User: The target is the lipopolysaccharide transport periplasmic protein LptA from Rhodobacterales, with this sequence: MSLTRAILTITALGLATPLAAQQEQPFSTFQHNPEQPLEIVSDRLGVSQVAQTAEFIGNVEAQQGRLTLRADRMLVTYDGDNGEIERVQATGNVFLTSGTEAAEGAEADYNVSTGFLTMRGDVLLTQGQNALSSEEMRIDLSTGTGEFTGRVRTVFVPTEQQ

The starting design is a 79-residue minibinder: MRIDAFLARNPNATLDADGYIFVSGADSLAFYLDEDDILWVDPADDPDADDDRPHFLIDADGNLWVRDDDGNDYVLLAR

Co-folded model of the target and the binder:
Amino acid sequence: MSLTRAILTITALGLATPLAAQQEQPFSTFQHNPEQPLEIVSDRLGVSQVAQTAEFIGNVEAQQGRLTLRADRMLVTYDGDNGEIERVQATGNVFLTSGTEAAEGAEADYNVSTGFLTMRGDVLLTQGQNALSSEEMRIDLSTGTGEFTGRVRTVFVPTEQQ
Amino acid sequence: MRIDAFLARNPNATLDADGYIFVSGADSLAFYLDEDDILWVDPADDPDADDDRPHFLIDADGNLWVRDDDGNDYVLLAR
């Protein structure tokens, strides 16, 4: 199977209205410090010492600094040796916002040790009237840089109109 | 979470033989330790309860807390 990785190779054409995907830091507002407290509301929680997990179930809303996450479920996995968070996985109607930008998809996977967030399942990223859709999005939260793969499409509303 | 650490940090809690944990004063929450050692936290089954959704916090040190309707905090997982 030929998986075409749509690394943002679109060269600026004409007026050089660069798509957000051409800029090295299109998601700088998603940059964040993972050591801030994480406040969560959900319908229930299951904590497993054996699996080293906390699973938040039902109408999940989590907030850390400027970032707000909504999902049907959120699974937090801890490192068994030091008790630090290793991974956060959200599933079902996932919505992530910094207040100025928003991303939505079917699932998201944040690996704390690498700093990468991957979102999958009809991903839609919005900022104002501009939008980008793809099958998968991968963001380096330490730098705000992103990579989009699979049926990448952009919608750009020219500034002349407002 | 280890149950002995939970009980040590929450001295008003007792575990019964069926896995239910009674926490004196935490009327808005239900705690249950199942056969797979999963600690479940739910709203209490009380139609007169003031709030139907528990609030959780993972603090900067990675400790996991829940807050009841009266503002009491219970540690669920500690480093």

Where does it sit?

Advisor: It lies along the target's strands around L38 to V47. Binder L39 and V41 form backbone hydrogen bonds with target V47 and L45, while binder F56 and I58 do so with target I40 and L38. Binder F56, I58 and L64 cover a hydrophobic patch, and binder D42 and R53 form salt bridges with target R44 and D43. All structures and binding effects here are computed, with no experimental measurements behind them.

User: Taking this as the template, the best design so far, what does M1K/L39R/R53Q do?

Advisor: It makes a far poorer predicted binder, with no reliable placement on the target. In the template, binder M1 grazes the target, strand residue L39 pairs with target V47, and loop residue R53 reaches target D43. Glutamine cannot keep that salt bridge, but any of the mutations could be responsible.

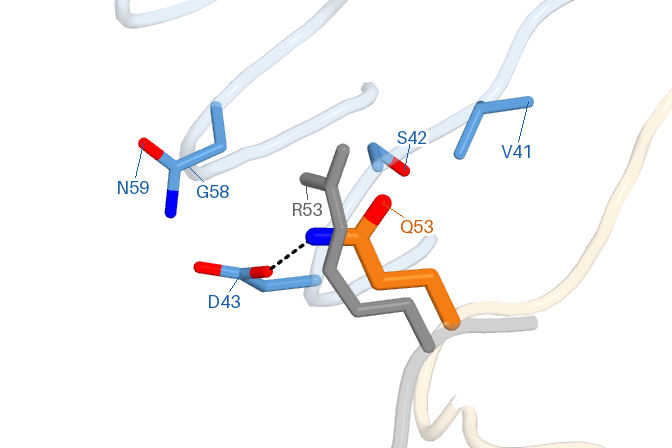
Binder R53Q near target V41, S42, D43 and N59, with the old side chain gray, the new one orange and target residues blue. The close-ups each come from a single predicted structure, whose polar contacts are dashed; the text counts only contacts that most of the models share.

User: What about R2I/L57I/A60L?

Advisor: This candidate is a better predicted binder and becomes the template. In the binder's first helix, R2 rested against target Q49; I2 also reaches V47 and hydrogen bonds to Q49 through its backbone. Loop residue L60 lies along target E35, Q36 and P37, where alanine only brushed E35. Binder I57 gives up leucine's contact with target E39 and skims P37 and L38. Added nonpolar contact at 2 and 60 plausibly helps, though the effects are not separated.

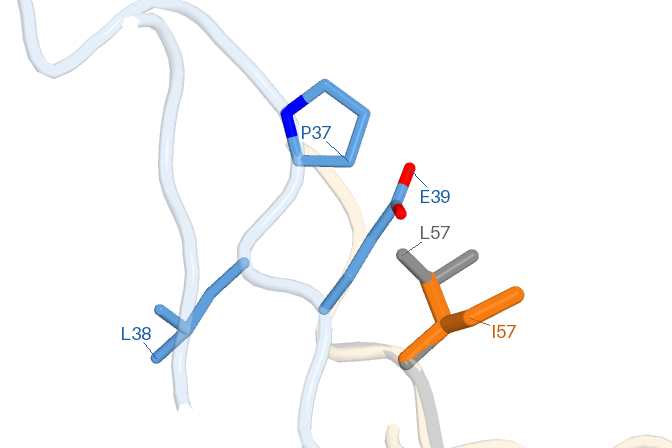
Binder L57I beside target P37, L38 and E39.

User: And I2N alone?

Advisor: Predicted binding is poorer. Asparagine loses the contact with target V47 and the backbone bond to Q49, which it now only grazes. A new hydrogen bond from binder R79 to target Q52 does not compensate, suggesting that a nonpolar side chain suits the spot beside V47.

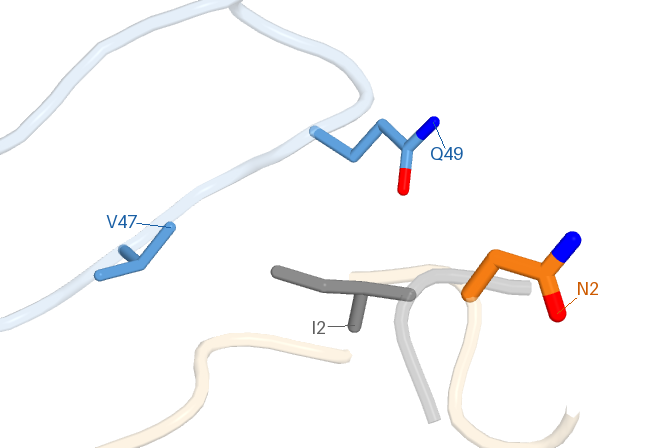
Binder I2N next to target V47 and Q49.

User: How does V41L/I57K fare, in the binder's fourth and fifth strands?

Advisor: It is a far poorer predicted binder. Binder L41 keeps the backbone bond to target L45, K57 settles against target P37, and R79 gains contacts with target Q52 and Y78, so the contacts do not explain the drop. Both mutations remove beta-branched residues, which favor strands, and that may matter.

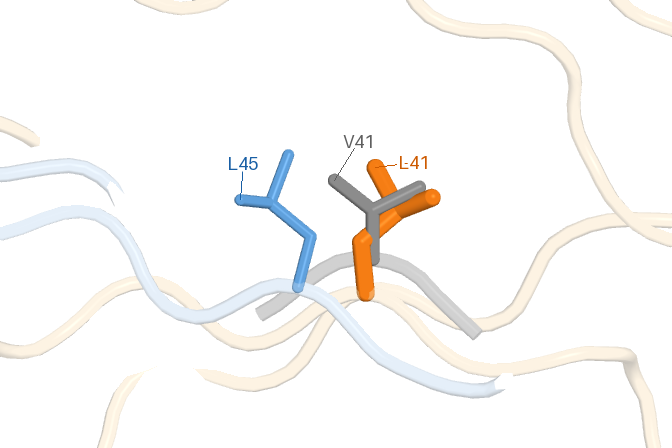
Binder V41L beside target L45.

User: What happens with F56D in the binder's fifth strand?

Advisor: The result is a poorer predicted binder. Aspartate keeps the backbone bond to target I40 and still meets target L45 and F56, but both it and binder I58 lose their packing against I40. The likely cost is replacing a large ring with a small, charged group on a hydrophobic surface.

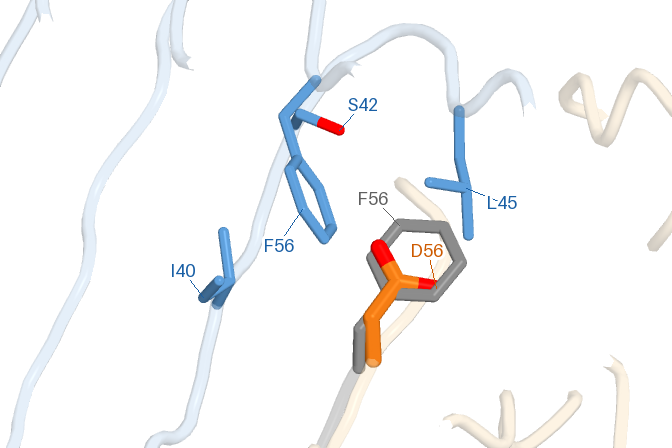
Binder F56D among target I40, S42, L45 and F56.

User: And V41T/F56H/I58M?

Advisor: This is a far poorer predicted binder, whose position on the target is uncertain. All these binder residues pair with the target's backbone in the template, and I58 also nestles among target L38, I40, V76 and I85. More polar residues at 41 and 56 and a flexible methionine at 58 may together unsettle that core.

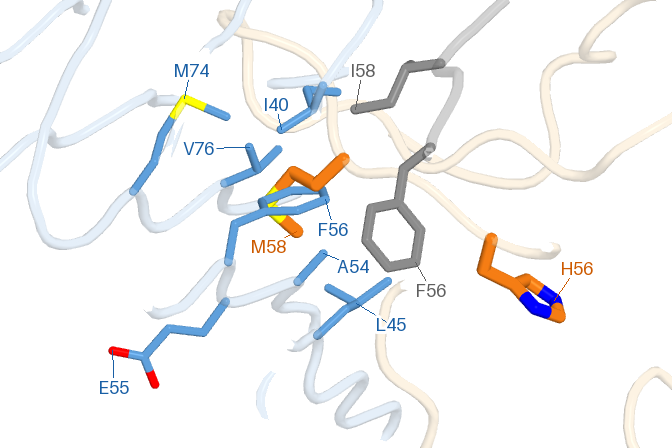
Binder I58M and F56H overlaid on the template's pose, near target I40, L45, F56 and V76.

User: What does V41I do by itself?

Advisor: Predicted binding is about the same, so the template stays. Binder I41 retains the backbone bond to target L45 and adds side-chain contact with it. A slightly larger residue that is still hydrophobic and beta-branched appears to fit.

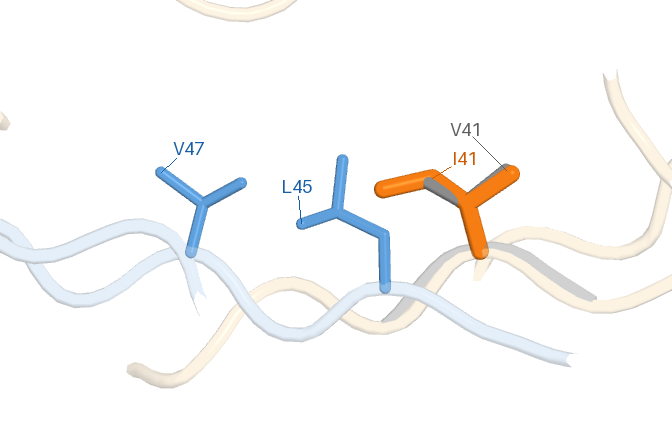
Binder V41I near target L45 and V47.

User: How about I38P/D42N, both in the binder's fourth strand?

Advisor: The candidate is a far poorer predicted binder, and no dependable complex emerges. In the template, binder I38 covers target G46 and D42 pairs with target R44. Asparagine removes that charge, while proline lacks a backbone NH and could distort the strand next to L39. Their shares of the loss are unknown.

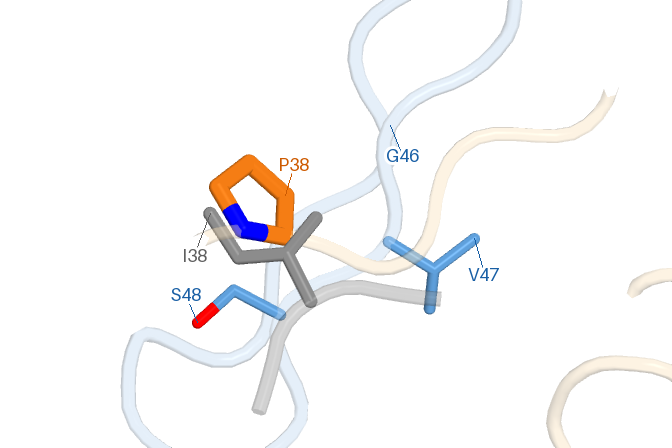
Binder I38P near target G46, V47 and S48.

User: What about R53K in the binder's loop?

Advisor: It is a comparable predicted binder and is not carried forward. Lysine still lies against target V41, S42 and D43 and hydrogen bonds to the backbone of N59, while binder L64 gains contact with target V47. The salt bridge to D43 disappears, so it seems dispensable when a long, positive side chain keeps the other contacts.

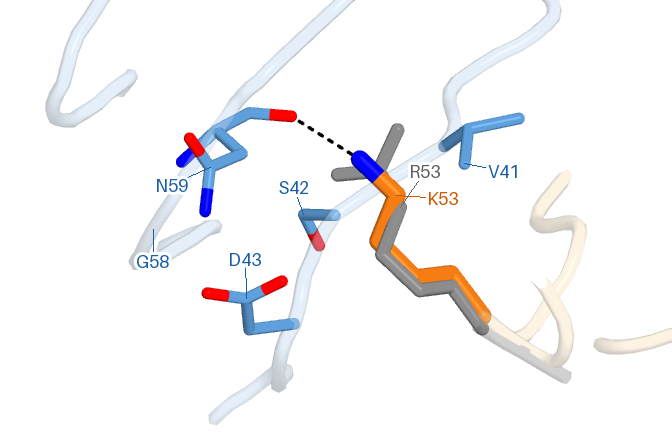
Binder R53K beside target V41, S42, D43 and N59.

User: And I57V?

Advisor: Predicted binding is essentially unchanged, and the template keeps isoleucine. Either binder residue only skims target P37 and L38, with valine also brushing E39. Little contact seems to be at stake.

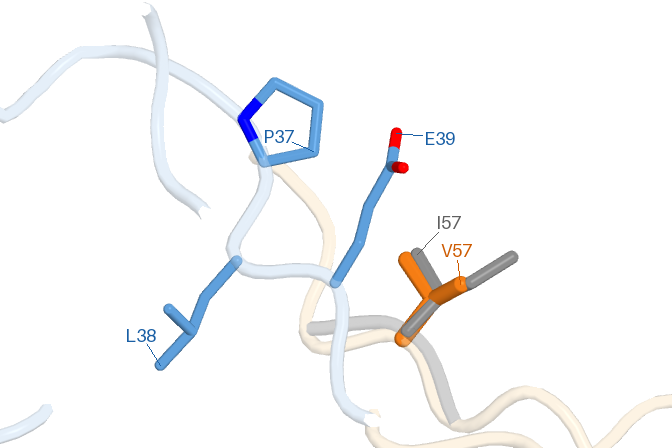
Binder I57V near target P37, L38 and E39.

User: What comes of I38F/L64V?

Advisor: This is an equivalent predicted binder, so neither mutation is kept. At binder position 38, contact shifts from target G46 to S48. In the sixth strand, V64 touches target L45 and its surroundings only lightly, where leucine sat firmly against L45. Binder I58 loses target I85 but gains target F56, and other contacts form, so gains and losses may cancel.

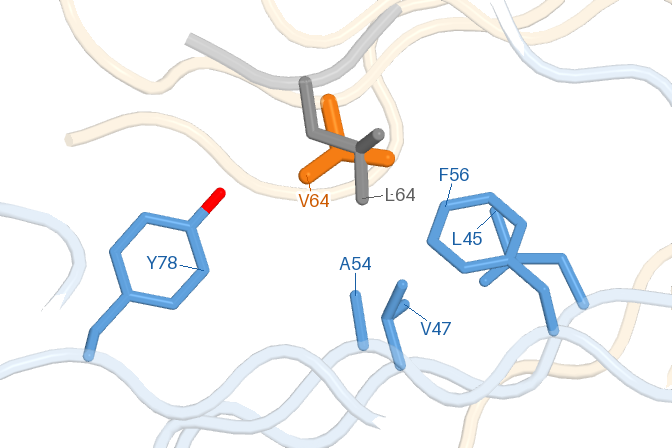
Binder L64V among target L45, V47, A54, F56 and Y78.

User: What does D42S do?

Advisor: It gives a better predicted binder and becomes the template. Binder S42 gives up the salt bridge to target R44 and only grazes D43 and R44. Meanwhile, binder L64 gains target V47, and R79 reaches target Q52 and Y78. Serine may let the binder settle better or ease repulsion from target D43. The R79 contacts also appear in poorer candidates, so they are not a sufficient explanation.

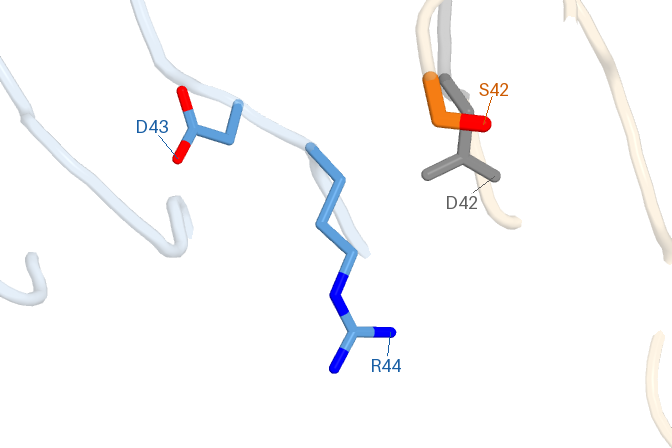
Binder D42S next to target D43 and R44.

User: And V41W/I57V?

Advisor: That pair makes a far poorer predicted binder. Binder W41 keeps its backbone bond and spreads over target D43, R44 and L45, but binder R53 loses packing against target D43 and N59, and I2 loses its bond to Q49. V57 remains peripheral. Since I57V made little difference on the previous template, tryptophan's bulk is the likelier cause.

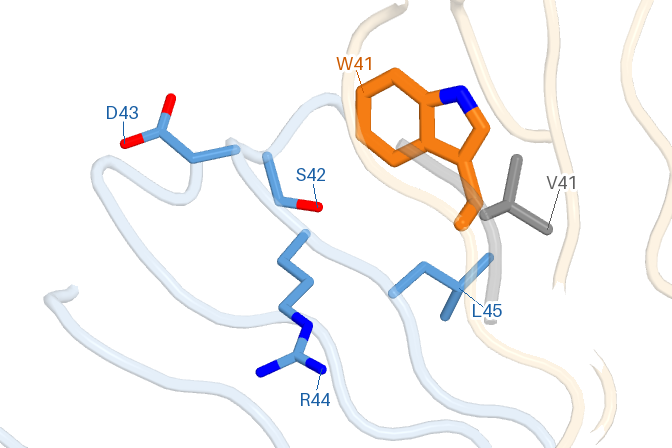
Binder V41W against target S42, D43, R44 and L45.

User: How does N10H/W65Y turn out?

Advisor: It is a better predicted binder and takes over as the template. Neither binder position, 10 in a loop or 65 in the sixth strand, holds a lasting target contact before or after. Binder L76 does gain contact with target V47. The effect may be indirect, through the binder's own fold, and cannot be assigned to either mutation.

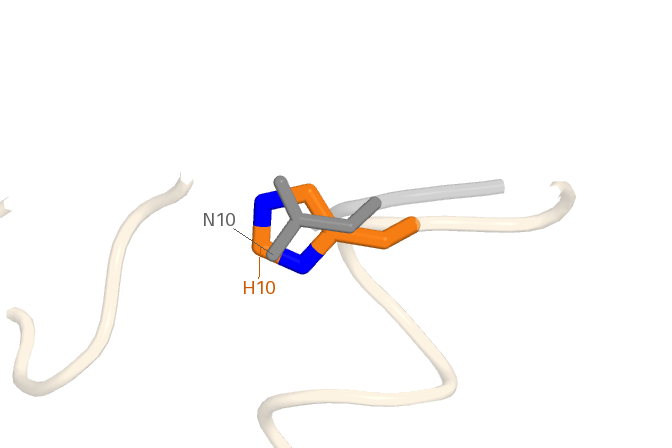
Binder N10H, with no target residue close enough to be drawn.

User: What about I2Y/L76M/L77Y?

Advisor: Predicted binding is poorer. Binder Y2 rests on target Q49 but loses V47 and the backbone bond. In the seventh strand, M76 adds target L45, while Y77 trades contact with Q49 for a hydrogen bond to Q52. Binder R79 loses its own bond to Q52 and gains a salt bridge to target E84, and L64 loses V47. Thinner coverage of V47 may contribute, echoing I2N, though no mutation is isolated.

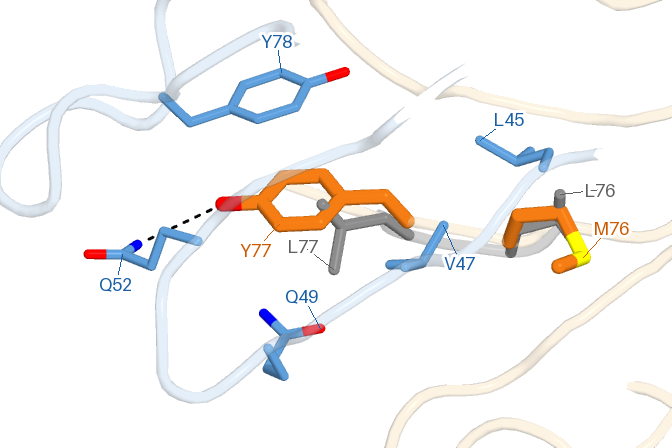
Binder L77Y and L76M near target L45, V47, Q49, Q52 and Y78.

User: And L60M/L64K?

Advisor: This candidate is a poorer predicted binder. Binder M60 keeps leucine's contacts with target E35, Q36 and P37. K64, however, leaves target L45 and V47 for Y78 and the backbone of G83. Binder I58 also loses target I40 and V76, and G62 loses its backbone bond to Y78. Despite some gains elsewhere, a charge on the hydrophobic face is the more probable problem.

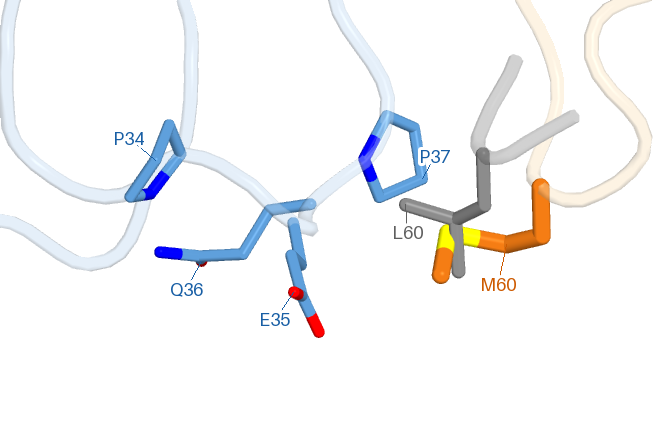
Binder L60M along target P34, E35, Q36 and P37.

User: What does I38F/R53T/L64E give?

Advisor: It gives a far poorer predicted binder, with no trustworthy docked arrangement. Threonine is probably too short to span target D43 and N59 as binder R53 does, and glutamate puts a charge where L64 covers target L45 and V47. Binder I38 lies over target G46 and V47, but I38F was tolerated earlier alongside L64V, making the other mutations likelier causes.

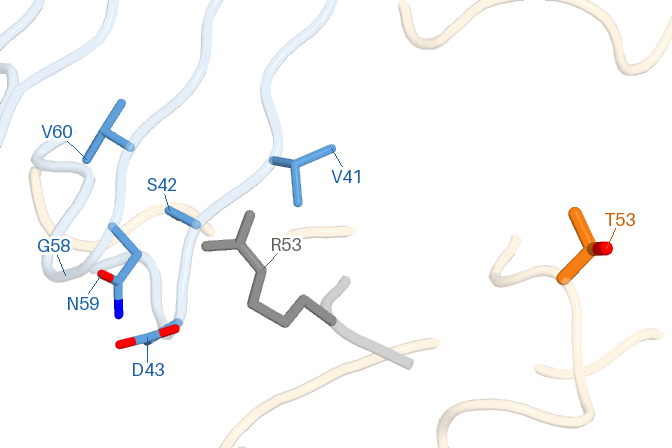
Binder R53T overlaid on the template's pose, near target V41, S42, D43 and N59.

User: Which design is best overall?

Advisor: The one carrying R2I/N10H/D42S/L57I/A60L/W65Y. It is a far better predicted binder than the start, with a confidently modelled interface. Its sequence is: MIIDAFLARHPNATLDADGYIFVSGADSLAFYLDEDDILWVSPADDPDADDDRPHFIIDLDGNLYVRDDDGNDYVLLAR

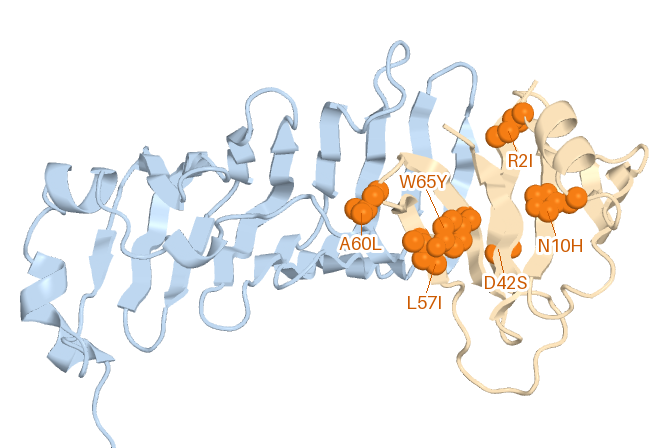
The whole final complex, with the target pale blue, the binder pale orange and side chains that differ from the start as orange spheres.

User: So what does this target want from a binder?

Advisor: The predictions favor backbone pairing from binder positions 39, 41, 56 and 58 to target V47, L45, I40 and L38, backed by hydrophobic side chains. Binder F56 and I58 cover the patch around target I40, while I2, L64, L76 and L77 gather around target V47. Binder W40 lies across target R44 to G46, though it is never varied.

Position 41 appears to suit valine or isoleucine, and 57 accepts either. At the edges, the predictions favor leucine at 60 along target E35 to P37, arginine or lysine at 53 near target D43 and N59, and serine over aspartate at 42, even at the cost of a salt bridge.

They disfavor aspartate at 56 and asparagine at 2. With less certainty, because these mutations come in combinations, they also argue against a charge at 64, leucine or tryptophan at 41, proline at 38 and shorter, neutral residues at 53.